A phenylalanine sits in a loop of a bacterial carboxymuconolactone decarboxylase-like domain-containing protein, its ring flanked in sequence by two aspartates. This protein, from Pseudomonadota, is the target, and the binder is a 78-residue minibinder that meets it with two helices. Every structure and binding outcome described here is predicted, and none has been measured.

Target sequence: MKMQDNKPFIDLVPPESAKGPRKVLYDDLERIRGAGRISNLFRAYGAFPELGQANFDRLNILLEKGTLSSRLKEAVMTALAVINHCDYCVSFHGTQMLQTGASQEEIQGARDFDPDRIGLCDKEQALFEYAMKANGDAHSIQFSDVANCKQLGATDSELVEILETVNTGNAFNTFAGALNVGADDFLTYAMDEYYAKHGRDER

Starting binder: SDEMERAFEEALEILDAQLRAVQDRQREVAYALFGSSSRELKAASRKEARQLSDQEDEIIFQIWLVLQAQEEYREAQA

The two are predicted to dock like this:
């Protein structure tokens, strides 16, 4: 069980030791996310920093240039993390959902795959459902699925955006899971703390 | 003692197997909710998703308790 082994399977080089392209990546993370916010996922990418940089740049385009709400994109990635059993990713995307103003119940809604409970408008609920269906079996998507999203106002650009959100979530789930990446200290929705606290709550 | 360490390891193995079973079922439920499943199956799957989340949380808490007991045992041996 991954919770029994808290060490990542590769070395995570600390920021003070970073040089060359690794330092460029870490500096870029701090510039965009804030001082000290070099996530363990990207510290693991530090072993191949040019690839890490490419993935970080793509992620920033997805999050900054798109028109879909951060609430929707982070909720999809929270749900994917549950499906893929990536507690690191649940913690990370749950923290990002908190930053959109989501309640604990709205984060639970994402963990339960229930777009009605996440605080999304009708368009974004349809896009959540479309993303989850595509994740399960992309070949099951019919024109009527796309038409439903478009009738609610989704654009072609937004269909691309939500599908890239699915791809990004799954890619990071696989990467973090296979390397046993642990939760960052700065995550405010941390699943290991949630599990410890939840089981002690007497009702 | 070796017997105590084996007892902790066996408990963790059982809990891990139970956790994996719940997690495998969560994946199936997610696929049922968003596939071409009947309205009846989707309704049952929504109810089950919450139950599985609760079961997962409980199993992980039990794992945490065993890990804490194991740590306390090892500190007492030091």
């Amino acid at each position: 069980m991954k919770m029994q082994d808290n060490k990542p399977f590769i070395d995570l080089v600390p920021p003070e030791s970073a040089k060359g392209p690794r330092k460029v990546l870490y500096d870029d993370l701090e510039r965009i996310r804030g001082a000290g916010r070099i996530s363990n996922l990207f510290r693991a990418y530090g072993a191949f920093p040019e690839l890490g940089q490419a993935n970080f740049d793509r992620l920033n385009i997805l999050l900054e240039k798109g028109t879909l709400s951060s609430r929707l994109k982070e909720a999809v990635m929270t749900a994917l993390a549950v499906i893929n059993h990536c507690d690191y990713c649940v913690s990370f995307h749950g923290t990002q959902m908190l930053q959109t103003g989501a309640s604990q119940e709205e984060i639970q809604g994402a963990r339960d795959f229930d777009p009605d409970r996440i605080g999304l408008c009708d368009k974004e609920q349809a896009l959540f459902e479309y993303a989850m269906k595509a994740n399960g079996d992309a070949h099951s998507i019919q024109f009527s699925d796309v038409a439903n999203c478009k009738q609610l106002g989704a654009t072609d650009s937004e269909l691309v955006e939500i599908l890239e959100t699915v791809n990004t979530g799954n890619a990071f789930n696989t990467f973090a899971g296979a390397l046993n990446v642990g939760a960052d200290d700065f995550l405010t929705y941390a699943m290991d703390e949630y599990y410890a606290k939840h089981g002690r709550d007497e009702r | 003692s070796d017997e105590m360490e084996r007892a902790f390891e066996e408990a963790l193995e059982i809990l891990d197997a139970q956790l994996r079973a719940v997690q495998d079922r969560q994946r199936e439920v997610a696929y049922a909710l968003f596939g071409s499943s009947s309205r009846e199956l989707k309704a049952a799957s929504r109810k089950e998703a919450r139950q599985l989340s609760d079961q997962e949380d409980e199993i992980i808490f039990q794992i945490w308790l065993v890990l804490q007991a194991q740590e306390e045992y090892r500190e007492a041996q030091a």

The binder's first helix lies along target Ile83, His85 and the loop phenylalanine, Phe113. Its second runs past target Arg111 and Asp112 toward Tyr194 and Tyr195. Each variant is compared with the parent sequence, the best design up to that point, and its substitutions are carried forward only if it improves on that parent.

Ile63→Met, in the second helix, leaves computed binding about level. The side chain exchanges packing against target Met1 for packing against Met3, apparently an even trade of hydrophobic partners, and the parent stays.

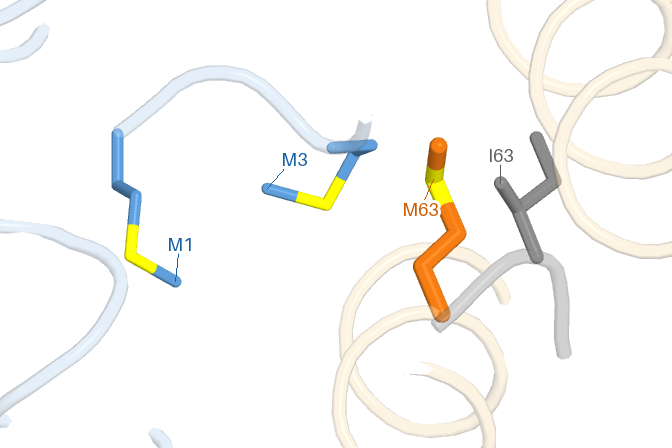
Ile63→Met beside target Met1 and Met3, with the old side chain gray, the new one orange and target residues blue. Here and below, any dashes link polar atoms that lie close in one sampled model; the discussion ignores those that don't recur across predictions.

Arg27→Ile, in the first helix, is predicted to impair binding. Arginine rests against target Ile83 and hydrogen-bonds to its backbone, whereas the variant cannot be placed reliably. Isoleucine has no side-chain hydrogen-bond donor, which may explain the decline.

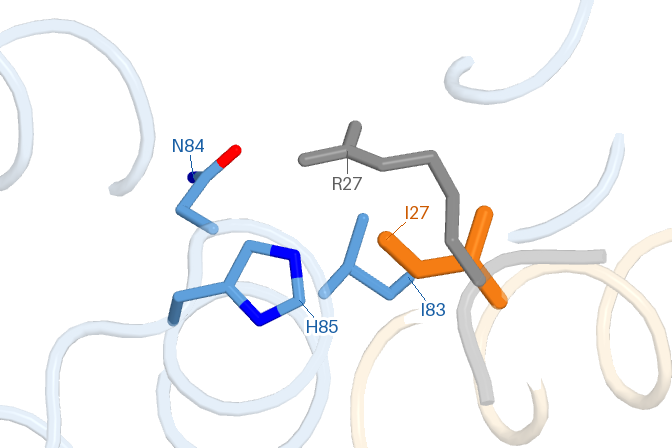
Arg27→Ile with target Ile83, Asn84 and His85.

With Arg50→Pro, in the second helix, computed binding goes up sharply. Arginine forms a salt bridge with target Asp112 but also lies near the positive charge of target Arg117. Proline simply packs against Asp112, joined by binder Ala49, while binder Gln23 and Gln26 gain contacts with target Asp87 and Val82, respectively. Relief of repulsion may contribute, as may proline's compact ring and constrained backbone. This variant becomes the parent sequence.

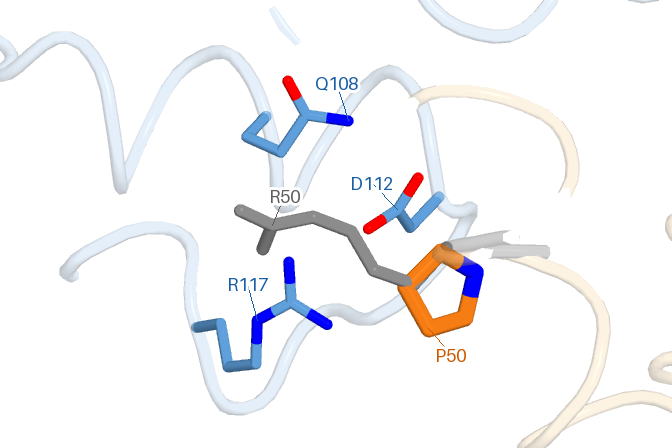
Arg50→Pro among target Gln108, Asp112 and Arg117.

The predicted effect of Gln23→Leu is neutral. Leucine keeps this first-helix position's packing and backbone hydrogen bond with target His85 but gives up the hydrogen bond to Asp87, which therefore seems dispensable. Gln23 remains.

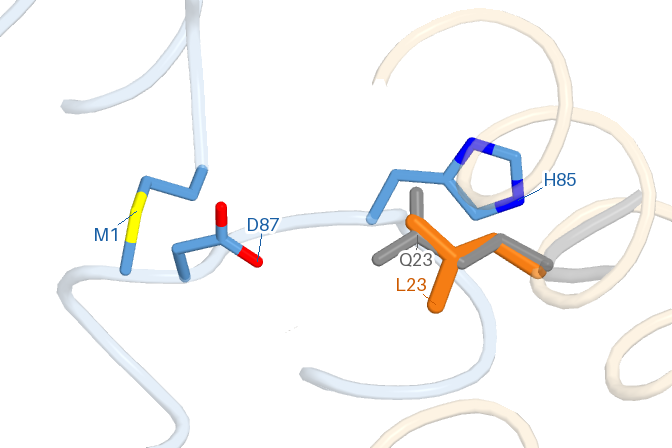
Gln23→Leu near target Met1, His85 and Asp87.

Glu58→Phe/Ile63→Leu makes little difference to modelled binding and is set aside. Position 58, in the second helix, only grazes the target, at Arg203 before and Tyr194 after, while leucine preserves the contact that Ile63 now makes with target Met3.

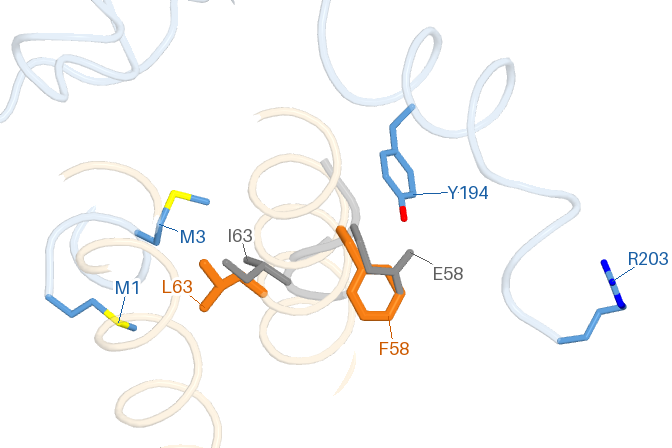
Glu58→Phe/Ile63→Leu with target Met1, Met3, Tyr194 and Arg203.

The Arg27→His/Ala49→Arg variant is much less likely to bind, by the model. The parent's residues touch target Ile83 and Asp112, respectively, but the variant has no dependable binding arrangement. Histidine may lack reach, or arginine may crowd the loop; the pair cannot separate these possibilities.

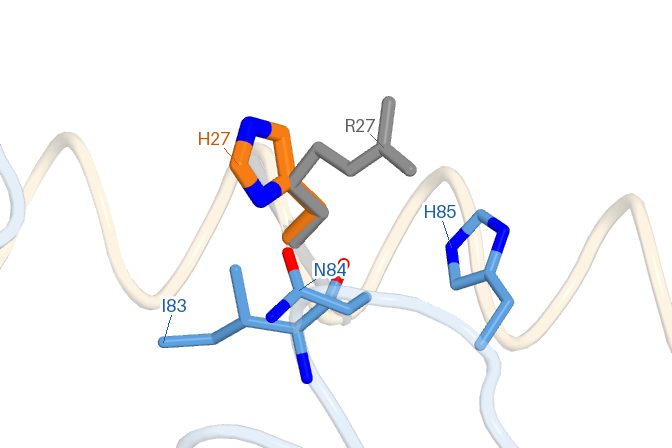
Arg27→His near target Ile83, Asn84 and His85, with the variant overlaid on the parent's pose.

Computed binding goes down with Ala49→Leu/Ile63→Asn. Leucine reaches target Phe113 as well as Asp112, but binder Leu33 loses its own contact with that ring. Meanwhile Asn63 and binder Leu67 fail to hold target Met3. Either competition at the loop or lost hydrophobic packing could be responsible.

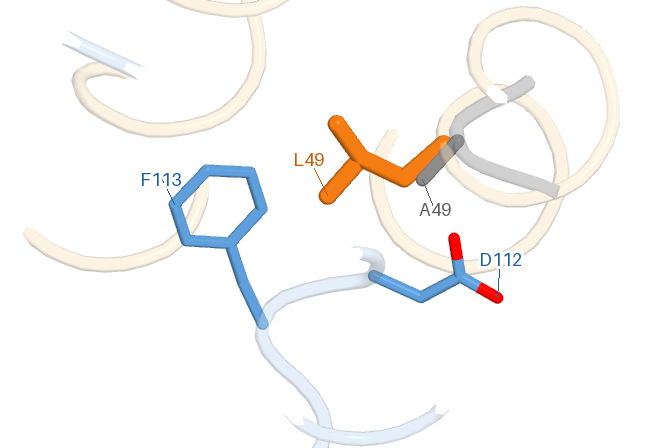
Ala49→Leu beside target Asp112 and Phe113.

The Ala49→Pro variant is predicted to bind more weakly. Alanine's contact with target Asp112 disappears, and the binder shifts, picking up other contacts that evidently do not compensate. A second proline directly before Pro50 may distort the helix.

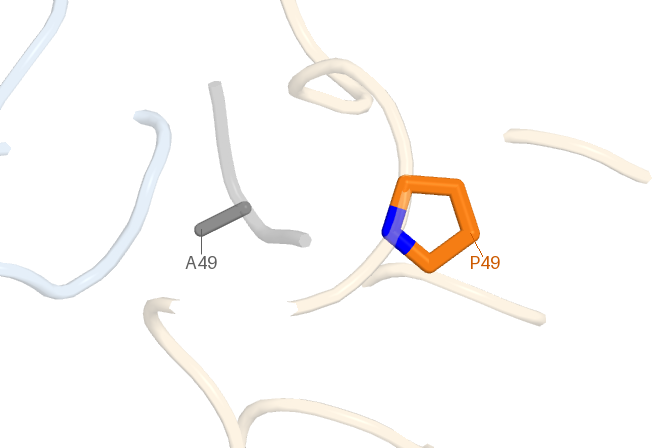
Ala49→Pro, with the parent binder overlaid on the variant's pose.

Phe34→Ile, in the first helix, has a strongly negative predicted effect. The binder's ring nestles against target Phe113 and the helical residues Glu129, Met132 and Lys133, and with isoleucine no convincing complex emerges. Hydrophobicity alone seems insufficient, since a shorter, branched side chain probably cannot span this surface.

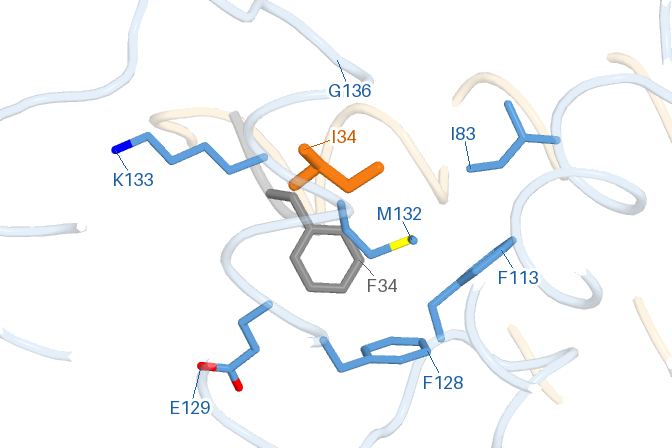
Phe34→Ile amid target residues including Phe113, Glu129, Met132 and Lys133.

Glu58→Lys leaves predicted binding essentially unchanged and is not kept. A glancing contact with target Arg203 becomes one with Glu202. Tolerance of a charge reversal suggests a position at the margin of the interface.

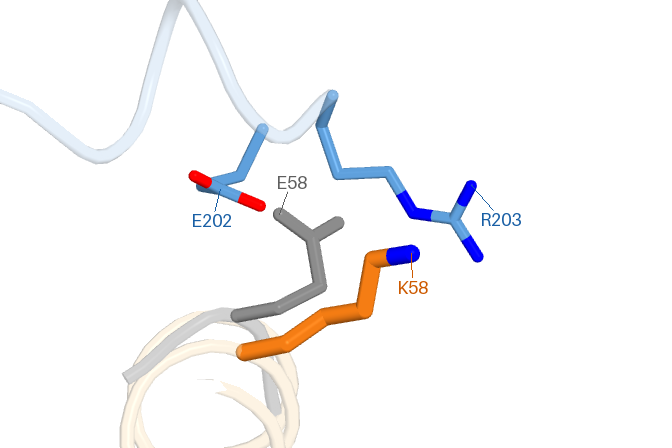
Glu58→Lys near target Glu202 and Arg203.

Phe34→Ser is predicted to impair binding severely. The model finds no trustworthy placement for the binder, presumably because a small polar side chain cannot replace the ring's packing against target Phe113 and Met132.

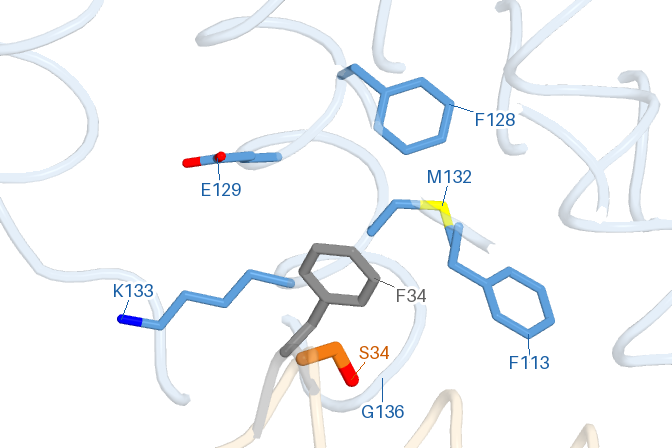
Phe34→Ser overlaid on the parent's pose, with target residues including Phe113, Glu129, Met132 and Lys133.

Arg27→Gln/Gln70→Arg is predicted to improve binding. In the current parent Arg27 only leans on target Ile83, whereas glutamine hydrogen-bonds to that residue's backbone. Arg70, in the second helix, brushes target Asp5, where Gln70 has no consistent partner. The hydrogen bond is a plausible cause, but neither substitution is tested alone, and both enter the parent sequence.

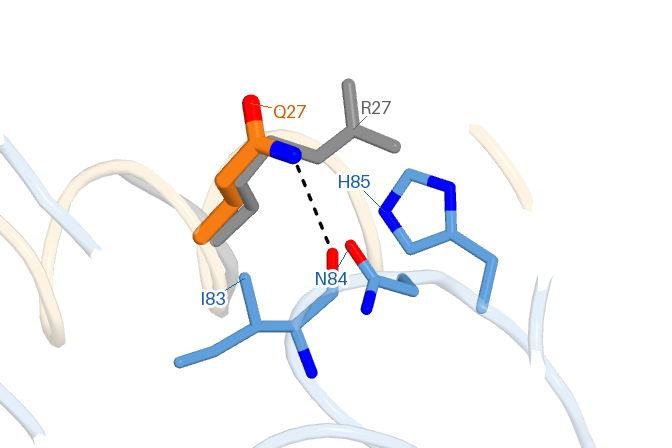
Arg27→Gln with target Ile83, Asn84 and His85.

With Pro50→Leu, computed binding goes down steeply. Leucine still touches target Asp112, although binder Ala49 no longer does, and the contacts hardly explain so large a drop. Because leucine is also uncharged, proline's advantage over arginine probably involves shape or backbone geometry beyond charge removal.

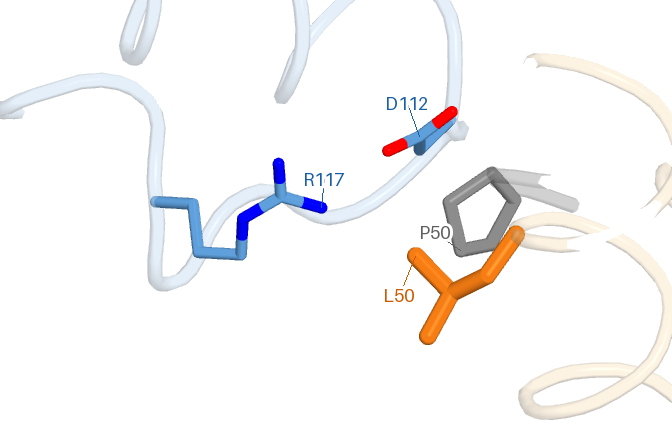
Pro50→Leu beside target Asp112 and Arg117.

Phe34→Val/Asp57→Met makes the design far less likely to bind, by the model, and leaves its position on the target uncertain. It removes both the aromatic ring and the second helix's carboxylate that pairs with target Arg111. The other Phe34 variants suggest that losing the ring could suffice, so the cost of Met57 is unknown.

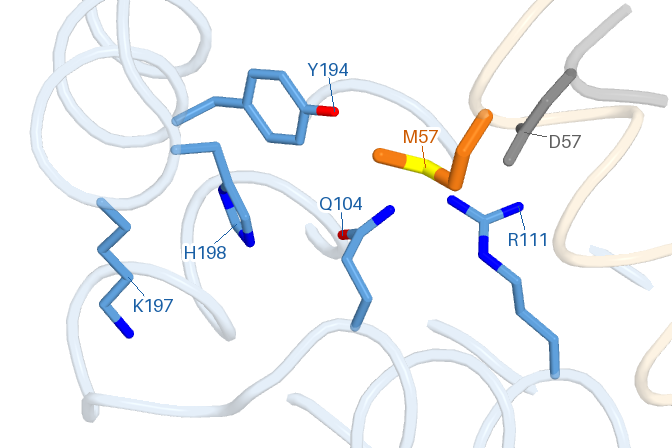
Asp57→Met among target Gln104, Arg111, Tyr194, Lys197 and His198.

For Phe34→Pro/Arg70→Leu, the predicted effect is strongly negative, with no well-defined complex. Arg70 has only a faint contact with target Asp5 to lose, so suspicion falls on proline, which removes the ring and may disrupt the first helix, though its effect is not isolated.

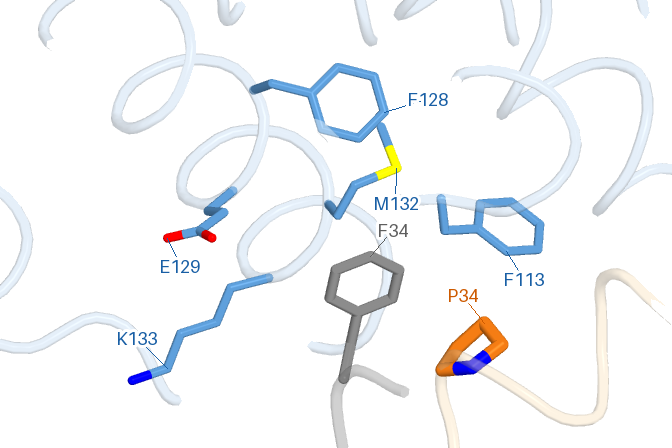
Phe34→Pro with target Phe113, Phe128, Glu129, Met132 and Lys133.

The Glu56→His variant, altered in the second helix, is predicted to bind more tightly. Glutamate forms a salt bridge with target Arg111 but sits close to the negatively charged target Asp87. Histidine gives up the bridge and hydrogen-bonds to Asp87, probably turning a repulsion into an attraction while binder Asp57 still engages Arg111. The substitution is kept.

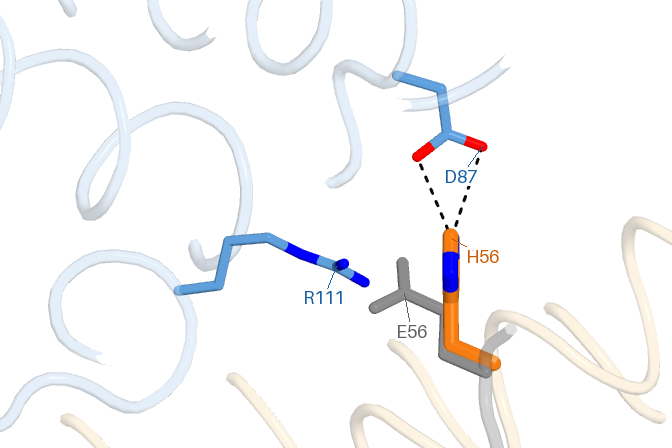
Glu56→His with target Asp87 and Arg111.

The best design overall carries Arg27→Gln/Arg50→Pro/Glu56→His/Gln70→Arg and is predicted to bind far more tightly than the starting binder.

Its sequence: SDEMERAFEEALEILDAQLRAVQDRQQEVAYALFGSSSRELKAASRKEAPQLSDQHDEIIFQIWLVLQAREEYREAQA

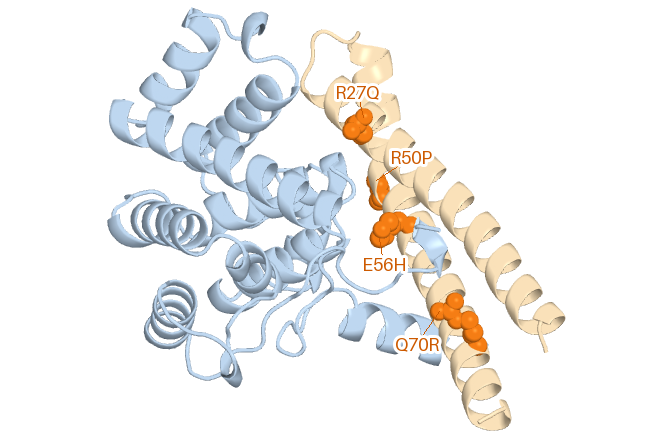
The whole final complex, with the target pale blue, the binder pale orange and side chains that differ from the start as orange spheres.

Against this target, the predictions favor a first helix that sets Phe34 against target Phe113, Glu129, Met132 and Lys133, with binder Val29, Ala30 and Leu33 also gathered around Phe113. Every variant lacking the binder's ring fares much worse. At binder position 27 they lean toward a flexible hydrogen-bond donor, such as glutamine, that reaches the backbone of target Ile83.

On the second helix they favor a small Ala49 and a rigid Pro50 against target Asp112, and His56 as a partner for target Asp87. Asp57 pairs with target Arg111, although its separate contribution is untested. Binder positions 23 and 58 tolerate the substitutions tried, and position 63 accepts other hydrophobic side chains. The predictions argue against replacing Phe34, placing isoleucine at 27, proline at 49 or leucine at 50, and relying on a salt bridge that also brings a side chain close to a like charge.